# Teaching an Antibody to Grip a DUF4351 Domain, One Edit at a Time

The target is the DUF4351 domain-containing protein from *Halanaerobium saccharolyticum*.

Target sequence: MREEGKLAGKKEGIREGFLDGRKEGKKEELIETIVRLTTKKLEINSLSPKLEEKLDNTELRTLKIIRDNLLTIESLEDLEEYLN

Starting antibody, heavy-chain and light-chain variable domains, each numbered sequentially: VH: EVQLQESGPSLVKPSQTLSLTCSVTGDSVTSRSWSWIRKFPGNKLEYMGYISSSGNTLYHPSLKSRISITRDTSKNQHYLQLSSVTTEDTATYYCANRNLQYWGEGTLVTVSA VL: DIVLTQSPATLSVTPGDSVSLSCRASQSISELLHWYQQKSHESPRLLIKYSGLLVSGIPSRFSGSGSGTDFTLSINSVETEDFGMYFCQQSFQKLRTFGGGTKLEIK

Structure prediction before any mutation:
Amino acid sequence: MREEGKLAGKKEGIREGFLDGRKEGKKEELIETIVRLTTKKLEINSLSPKLEEKLDNTELRTLKIIRDNLLTIESLEDLEEYLN
Amino acid sequence: EVQLQESGPSLVKPSQTLSLTCSVTGDSVTSRSWSWIRKFPGNKLEYMGYISSSGNTLYHPSLKSRISITRDTSKNQHYLQLSSVTTEDTATYYCANRNLQYWGEGTLVTVSA
Amino acid sequence: DIVLTQSPATLSVTPGDSVSLSCRASQSISELLHWYQQKSHESPRLLIKYSGLLVSGIPSRFSGSGSGTDFTLSINSVETEDFGMYFCQQSFQKLRTFGGGTKLEIK
């Protein structure tokens, strides 16, 4: 499963690591959903590695905005507008 | 860091073509979509159009017959041409990326006889 | 064709006041509304994107909210450097539009 940032050995570190891991896992799931739905909508097999890297570096709030506005994405340039 | 700088004439006569250059540093001109925006006297902003990373353009309908946005990858520049100008085209012109996060400093163009 | 109506046109305040600026869209634009500040002789500066996302480097006294047609930019305890023009801009359509602006000026 999507588990990273988990800190072993300390109660505070374990709780922070668990919360960070859940946040990172939500981000990774959301990115996967965006990639799957965008490639299906645009009728392409995959996004470029550069575009996927940009998605990986995109804030969770922005990823949620992308998800909520997928109907307006009609090109890769439309998707790229949301990214840094 | 992406940086943008407009250049071109500050004074253009009516009926002439306004030609502006946006010089891009910190990224390739083909890696992003680029926009032109103008601010009229009285603080009114107008989005003029863009050129996409793939070279497609979109123009404001009121400008469609007079506007051209192009690019030159070897110079890492993109350009605005606005033909048949009148005094109503007097404005500060800005180049920006498509999501309007990075802006040039702007250049005032006055259209006057 | 999306018209953004900003109100008030001018807002006169004393430093330290908290203020709210309104932007209303002629149709639903989801959360695709952005706020800019423009001071005299400067280019526009992006403050808030997607209604409520504070841009890195922008002071936390700025915040945004809203969805659909009604959007608000709030400035908690206005500082002297905050006076200037404020514009909203929508990205719901490829043809971007801007609001008419609110001038924030010293009382």
């Amino acid at each position: 499963m999507r588990e990273e940032g988990k800190l072993a050995g300390k109660k505070e570190g374990i709780r922070e690591g668990f919360l960070d891991g859940r946040k990172e896992g939500k981000k990774e799931e959301l990115i996967e959903t965006i990639v799957r739905l965008t490639t299906k909508k645009l009728e392409i097999n995959s996004l470029s590695p550069k575009l996927e890297e940009k998605l990986d570096n995109t804030e969770l709030r922005t990823l949620k905005i992308i998800r909520d506005n997928l109907l307006t994405i009609e090109s890769l340039e439309d998707l790229e507008e949301y990214l840094n | 860091e992406v940086q943008l700088q407009e250049s071109g004439p500050s004074l253009v006569k009516p009926s002439q073509t306004l030609s502006l250059t946006c010089s891009v540093t910190g990224d390739s001109v083909t890696s992003r979509s680029w926009s032109w925006i103008r601010k009229f006297p009285g603080n009114k902003l107008e989005y003029m159009g863009y050129i996409s990373s793939s070279g497609n353009t979109l123009y404001h309908p009121s400008l469609k017959s007079r506007i051209s946005i192009t690019r030159d990858t070897s110079k890492n520049q993109h350009y605005l041409q606005l033909s048949s100008v009148t005094t109503e085209d007097t404005a500060t012109y800005y180049c920006a990326n498509r999501n309007l996060q990075y802006w040039g400093e702007g250049t005032l163009v006055t259209v006057s006889a | 064709d999306i018209v953004l109506t900003q109100s008030p046109a001018t807002l006169s305040v004393t430093p330290g006041d908290s203020v709210s600026l309104s932007c209303r869209a002629s149709q639903s634009i989801s959360e695709l509304l952005h706020w800019y500040q423009q001071k005299s002789h400067e280019s526009p500066r992006l403050l808030i994107k997607y209604s409520g996302l504070l841009v890195s480097g922008i002071p936390s006294r700025f915040s945004g909210s809203g969805s659909g047609t009604d959007f608000t930019l709030s400035i908690n305890s206005v500082e002297t450097e905050d006076f200037g023009m404020y514009f909203c801009q929508q990205s719901f359509q490829k043809l971007r539009t801007f609001g008419g602006g609110t001038k924030l000026e010293i009382k």

Structures and effects alike are computed, not measured: each effect comes from comparing how a predictive model rates the modelled interfaces.

## 1. Heavy-chain S54D

The starting antibody is the first template. Its heavy-chain S54, in CDR-H2, hydrogen-bonds to target E77. The edit puts an acid there.

With the template as the baseline, S54D is predicted to keep affinity for the target about where it was, so the template stays. D54 makes no steady contact with the target, while heavy-chain S33 and S53 both form hydrogen bonds to E77. Probably an acid has little to gain beside the acidic E77, and the neighbouring serines make up for the lost bond.

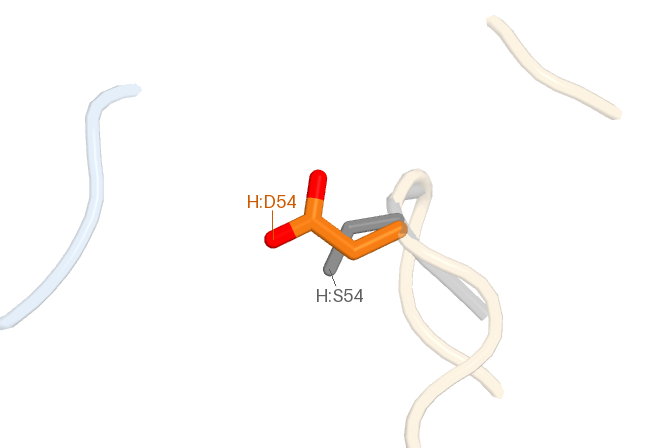
Heavy-chain S54D, with the old side chain in gray and the new one in orange; no target residue, which would be blue, is close enough to be drawn. Throughout, dashed lines are the polar contacts of just the one model drawn; a bond that most other predictions lack is treated as absent in the text.

## 2. Heavy-chain S54A

The same serine, again bonded to target E77 in the template, now becomes alanine, which has no hydroxyl.

S54A is predicted to leave binding to the target essentially unchanged, and the template stays. A54 still reaches E77 through a backbone hydrogen bond, and light-chain K94 picks up a salt bridge with target E74. The likely reason is that the backbone can serve E77 without help from this side chain.

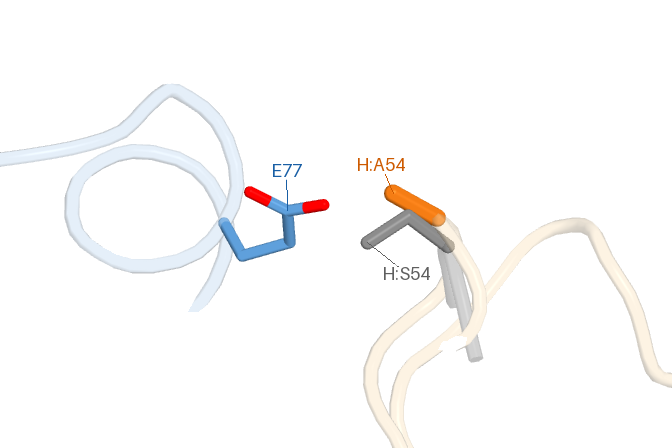
Heavy-chain S54A beside target E77.

## 3. Light-chain Y50D

Light-chain Y50, in CDR-L2, lies against target I65 and Y82, and its backbone hydrogen-bonds to R61. The edit swaps a large aromatic ring for a small, charged acid.

Here Y50D is predicted to lower binding severely, so the template is kept. The model no longer places the antibody with any confidence, which leaves no new contacts to read. A plausible cause is that aspartate cannot replace the ring's broad contact with I65 and Y82.

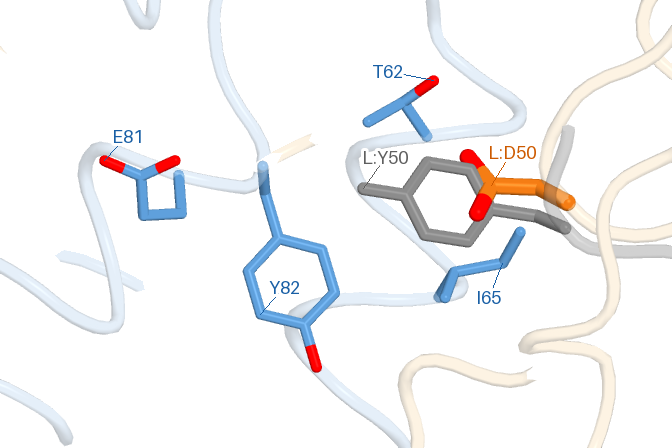
Light-chain Y50D near target T62, I65, E81 and Y82.

## 4. Heavy-chain R98K and N99P

Both residues are in CDR-H3. In the template, R98 forms salt bridges with target D78 and E81, while N99 lies against E81 and hydrogen-bonds to its backbone. The variant makes them lysine and proline.

With the template as the baseline, the pair is predicted to hold affinity for the target roughly level, and neither edit is carried forward. K98 keeps both salt bridges, and P99 still rests against E81 without the hydrogen bond. Nearby, heavy-chain S53 replaces S54 as the partner of E77, and light-chain K94 trades D78 for E74. Lysine probably suffices at 98 because it keeps the positive charge.

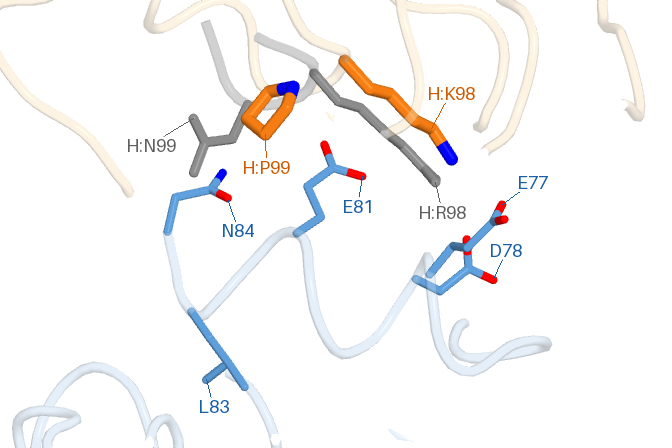
Heavy-chain R98K and N99P near target E77, D78, E81, L83 and N84.

## 5. Light-chain L32K

Light-chain L32, in CDR-L1, packs against target N69. The edit replaces its greasy side chain with a long, charged one.

L32K is predicted to weaken binding to the target, and the template stays. K32 hydrogen-bonds to target T72, but the whole antibody shifts. Light-chain E31 leaves I65 and heavy-chain N99 loses its bond to the E81 backbone, although light-chain K49 gains one to the backbone of L83. Lysine's charge likely suits this packed spot less well than leucine does.

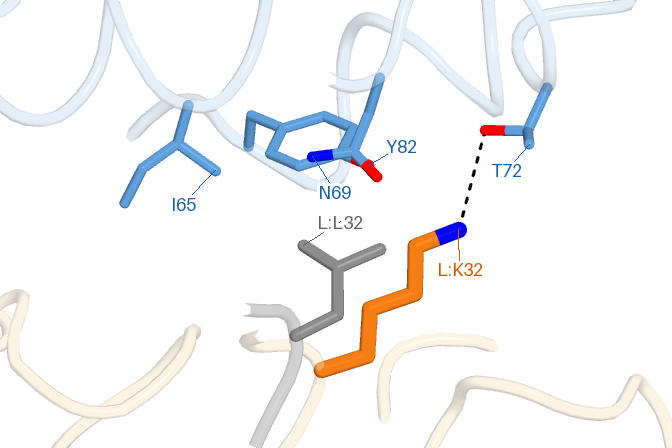
Light-chain L32K near target I65, N69, T72 and Y82.

## 6. Light-chain S30N

Light-chain S30, also in CDR-L1, hydrogen-bonds to target N69. Asparagine is polar too, but larger.

Here S30N is predicted to raise binding, and it is carried forward into a new template. N30 makes the same hydrogen bond to N69 that serine did. The contacts therefore do not explain the gain; asparagine's extra size may help, but that is only a guess.

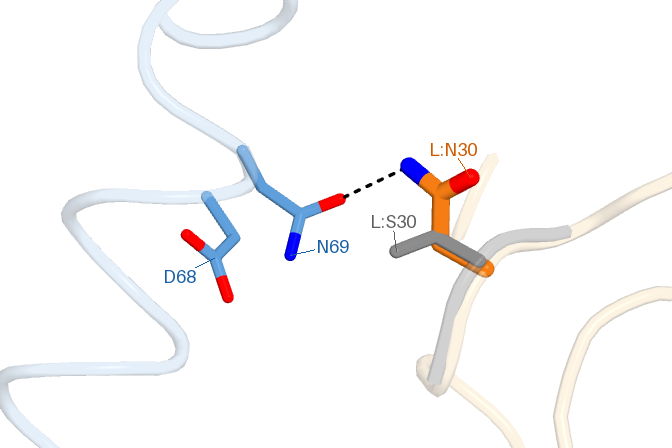
Light-chain S30N near target D68 and N69.

## 7. Light-chain G52F and L53I

These neighbours sit in CDR-L2. In the template, G52 makes only marginal contact with target R61, and L53 packs against the same arginine. The variant gives position 52 a large aromatic ring and reshapes the greasy side chain at 53.

With the template as the baseline, the pair is predicted to raise affinity for the target, and both edits join the template. F52 now lies against R61 and I65, while I53 keeps its place on R61. The added aromatic surface may well contribute, though the two edits were never tried apart.

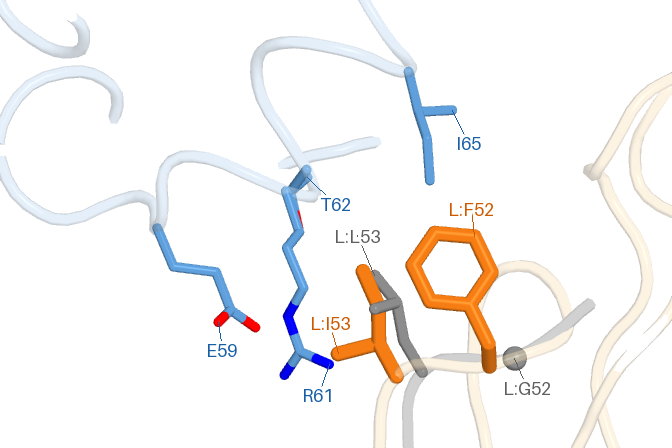
Light-chain G52F and L53I near target E59, R61, T62 and I65.

## 8. Heavy-chain S33Y and light-chain Y50E

Heavy-chain S33, in CDR-H1, hardly meets target E77. Light-chain Y50 packs against I65 and Y82. The variant makes the first a tyrosine and the second a glutamate.

The pair is predicted to weaken binding to the target drastically, so the template is unchanged. Y33 only grazes E74, S75 and E77, and E50 ends up close to E81, acid against acid. The antibody shifts, and heavy-chain R98 loses its salt bridge with E81, although heavy-chain R32 gains one with E77. Repulsion between E50 and E81 is a likely factor, but the share due to S33Y is unknown.

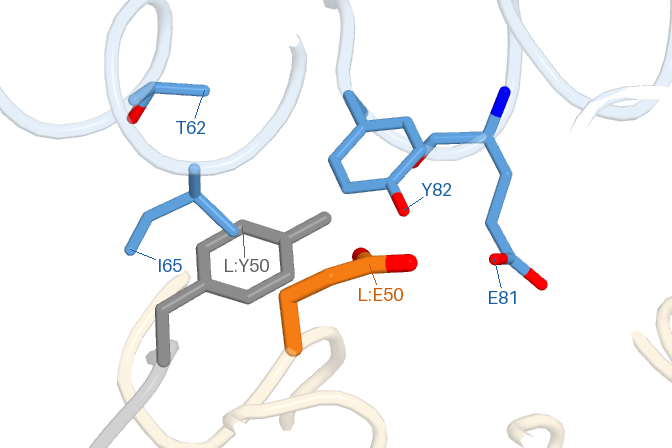
Light-chain Y50E near target T62, I65, E81 and Y82.

## 9. Light-chain Y50M and I53Y

Both edits fall in CDR-L2, where Y50 covers target I65 and Y82 and I53 packs on R61. Methionine is greasy but not aromatic; tyrosine brings a ring and a hydroxyl.

Here the pair is predicted to lower binding, and the template stays. M50 still covers I65 and Y82 and adds T62. Y53 turns from R61 to N84, packing and hydrogen-bonding there. Farther off, light-chain K94 loses its salt bridge with D78. That lost charge pairing may be part of the cost, which cannot be divided between the edits.

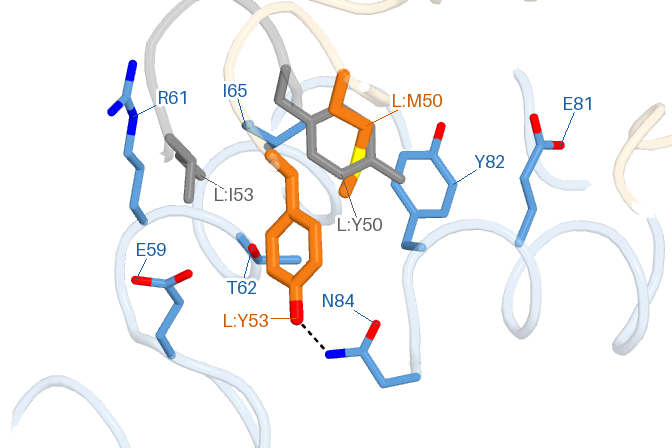
Light-chain Y50M and I53Y near target E59, R61, T62, I65, E81, Y82 and N84.

## 10. Heavy-chain N99P and light-chain K94R

Heavy-chain N99 packs on target E81 and hydrogen-bonds to its backbone. Light-chain K94, in CDR-L3, forms salt bridges with E74 and D78. The variant brings proline back to 99, this time alongside arginine at 94.

With the template as the baseline, the pair is predicted to raise affinity for the target, and both edits are carried forward. P99 keeps its packing on E81, and R94 concentrates on D78. Light-chain E31 now packs on I65 and F92 on T72, while F52 lets go of R61. Arginine preserves the charge D78 calls for, but the listed contacts do not clearly account for the gain.

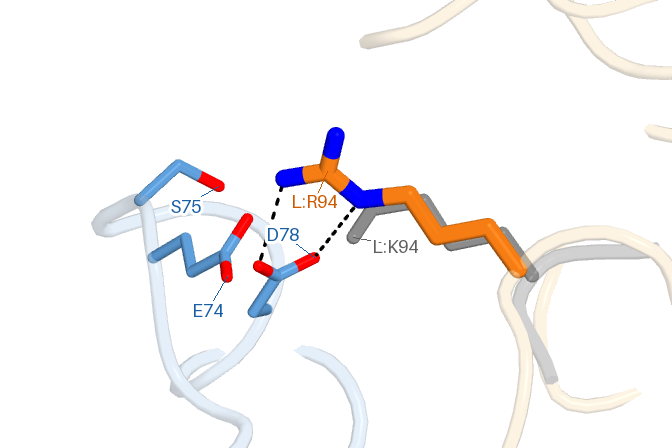
Light-chain K94R near target E74, S75 and D78.

## 11. Light-chain Y50D

The aspartate edit returns, now on a template with five changes. Y50 still packs against target I65 and Y82.

Y50D is predicted to weaken binding to the target severely, and the template stays. Once more the model finds no placement it trusts, so there are no contacts to compare. The improved surroundings do not rescue the edit, which fits the idea that this spot needs the ring.

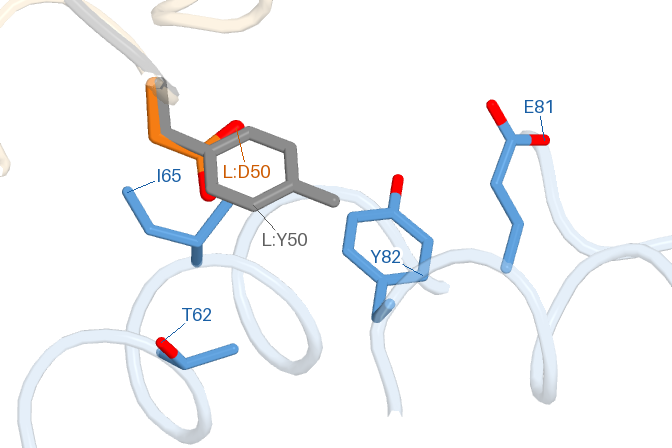
Light-chain Y50D, laid onto the earlier design's pose, near target T62, I65, E81 and Y82.

## 12. Heavy-chain R98F and light-chain R94K

Heavy-chain R98 forms salt bridges with target D78 and E81 and packs on E81. Light-chain R94 forms another with D78. The variant removes the first charge and shortens the second side chain.

Here the pair is predicted to lower binding, so both arginines stay. F98 still packs on E81, but K94 merely brushes E74, leaving D78 without either salt bridge. Losing opposite charges around an acid is the probable reason, though the edits are not separated.

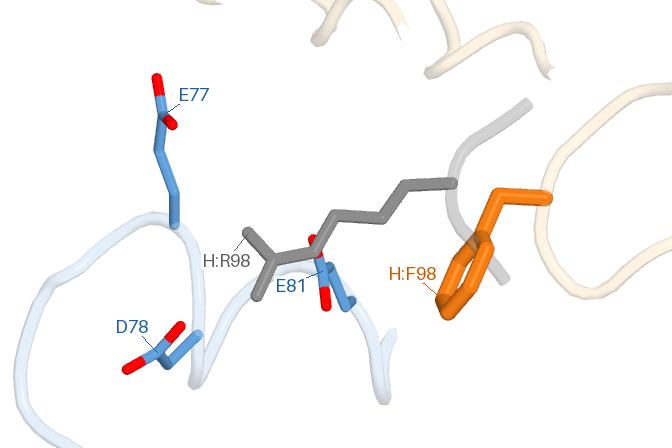
Heavy-chain R98F near target E77, D78 and E81.

## 13. Light-chain L32F and I53F

In the template, light-chain L32 packs against target N69 and Y82, and I53 packs against R61. Both become phenylalanine.

With the template as the baseline, the pair is predicted to lower affinity for the target greatly, and neither edit is kept. The model gives no dependable placement, so the new rings' contacts are unknown. They may simply be too bulky, but nothing shows which one matters more.

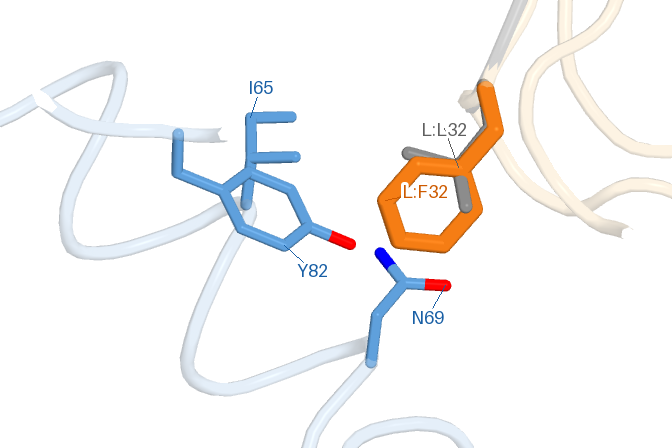
Light-chain L32F, laid onto the earlier design's pose, near target I65, N69 and Y82.

## 14. Light-chain N30R and F92S

Light-chain N30 hydrogen-bonds to target N69 and packs on it. F92, in CDR-L3, packs on T72. The variant lengthens and charges the first and strips the ring from the second.

The pair is predicted to weaken binding to the target, and the template stays. R30 keeps a hydrogen bond to N69 and adds one to the D68 backbone, whereas S92 has no steady contact. The lost aromatic packing is a reasonable suspect, not a proven one.

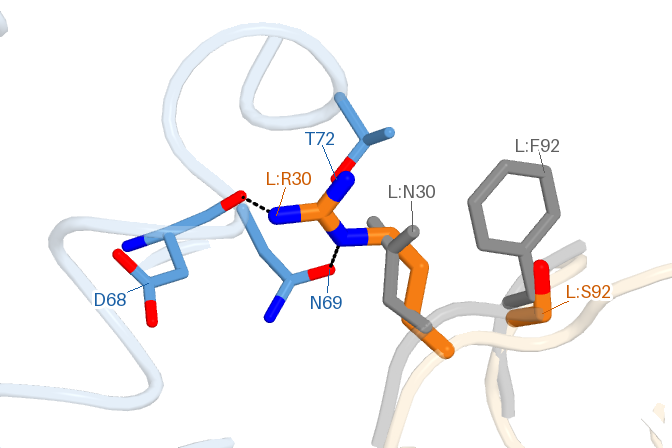
Light-chain N30R and F92S near target D68, N69 and T72.

## 15. Heavy-chain S52Y and light-chain I53Q

Heavy-chain S52, in CDR-H2, hydrogen-bonds to target E77, and light-chain I53 packs on R61. They become tyrosine and glutamine.

Here the pair is predicted to lower binding by a wide margin, and the template is kept. Y52 only skims S75, E77 and D78, while Q53 hydrogen-bonds to T62. Heavy-chain S54 loses E77, and R98 and P99 no longer pack on E81. A bulky ring in place of a small serine may disturb the heavy-chain contacts, though I53Q could share the blame.

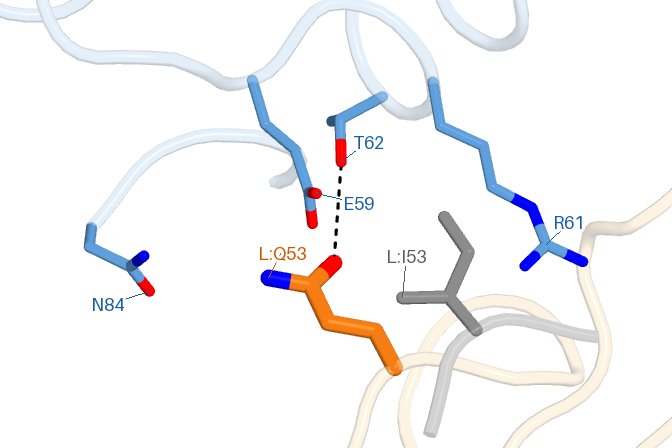
Light-chain I53Q near target E59, R61, T62 and N84.

## 16. Light-chain R96K

Light-chain R96, in CDR-L3, forms a salt bridge with target E81. Lysine carries the same charge on a different side chain.

R96K is predicted to strengthen binding to the target, and it enters the template. K96 keeps the salt bridge with E81, so the contacts alone do not explain the gain. They show only that the charge pairing survives.

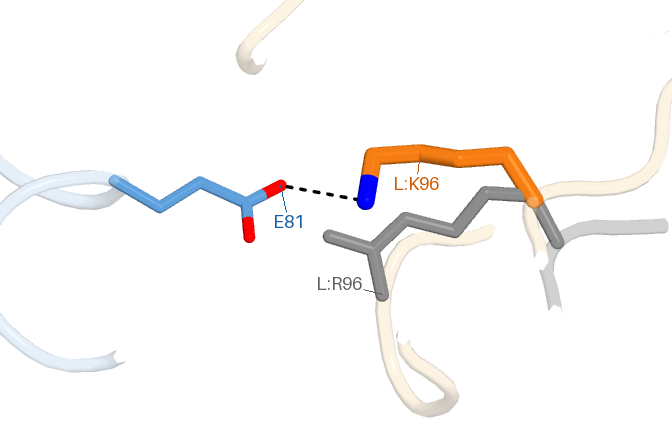
Light-chain R96K beside target E81.

## The final design

This last template is the overall best, predicted to bind far better than the starting antibody. It carries heavy-chain N99P and light-chain S30N, G52F, L53I, K94R and R96K.

Final antibody, heavy-chain and light-chain variable domains: VH: EVQLQESGPSLVKPSQTLSLTCSVTGDSVTSRSWSWIRKFPGNKLEYMGYISSSGNTLYHPSLKSRISITRDTSKNQHYLQLSSVTTEDTATYYCANRPLQYWGEGTLVTVSA VL: DIVLTQSPATLSVTPGDSVSLSCRASQSINELLHWYQQKSHESPRLLIKYSFILVSGIPSRFSGSGSGTDFTLSINSVETEDFGMYFCQQSFQRLKTFGGGTKLEIK

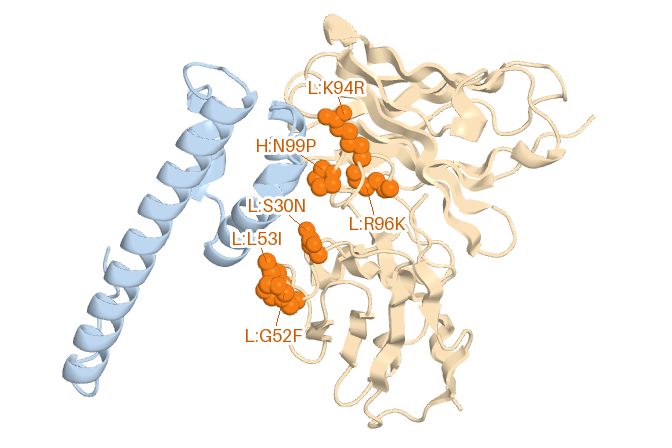
The whole final complex, with the target in pale blue, the antibody in pale orange, and the side chains that differ from the start as orange spheres.

## What this target wants from a binder

The predictions favor positive charge facing the target's acids. Heavy-chain R98 and light-chain R94 answer D78, and R98 and light-chain K96 answer E81. Lysine looks acceptable at heavy-chain 98 and better than arginine at light-chain 96.

They also favor a snug, greasy light-chain patch. Y50 should stay aromatic: aspartate fails there twice on its own, and glutamate and methionine appear only in losing pairs. L32 is preferred to lysine, and probably to phenylalanine. F52 and I53 succeed together, while tyrosine, phenylalanine and glutamine at 53 all occur in losing pairs. F92 seems worth keeping against T72.

At light-chain 30, asparagine suits N69 better than serine. On the heavy chain, small residues near E77 look safest: position 54 tolerates change, but tyrosine at 33 or 52 appears only in losing pairs. Proline at 99 is accepted. Above all, avoid placing an acid at light-chain 50, and be wary of bulk where a small side chain already fits.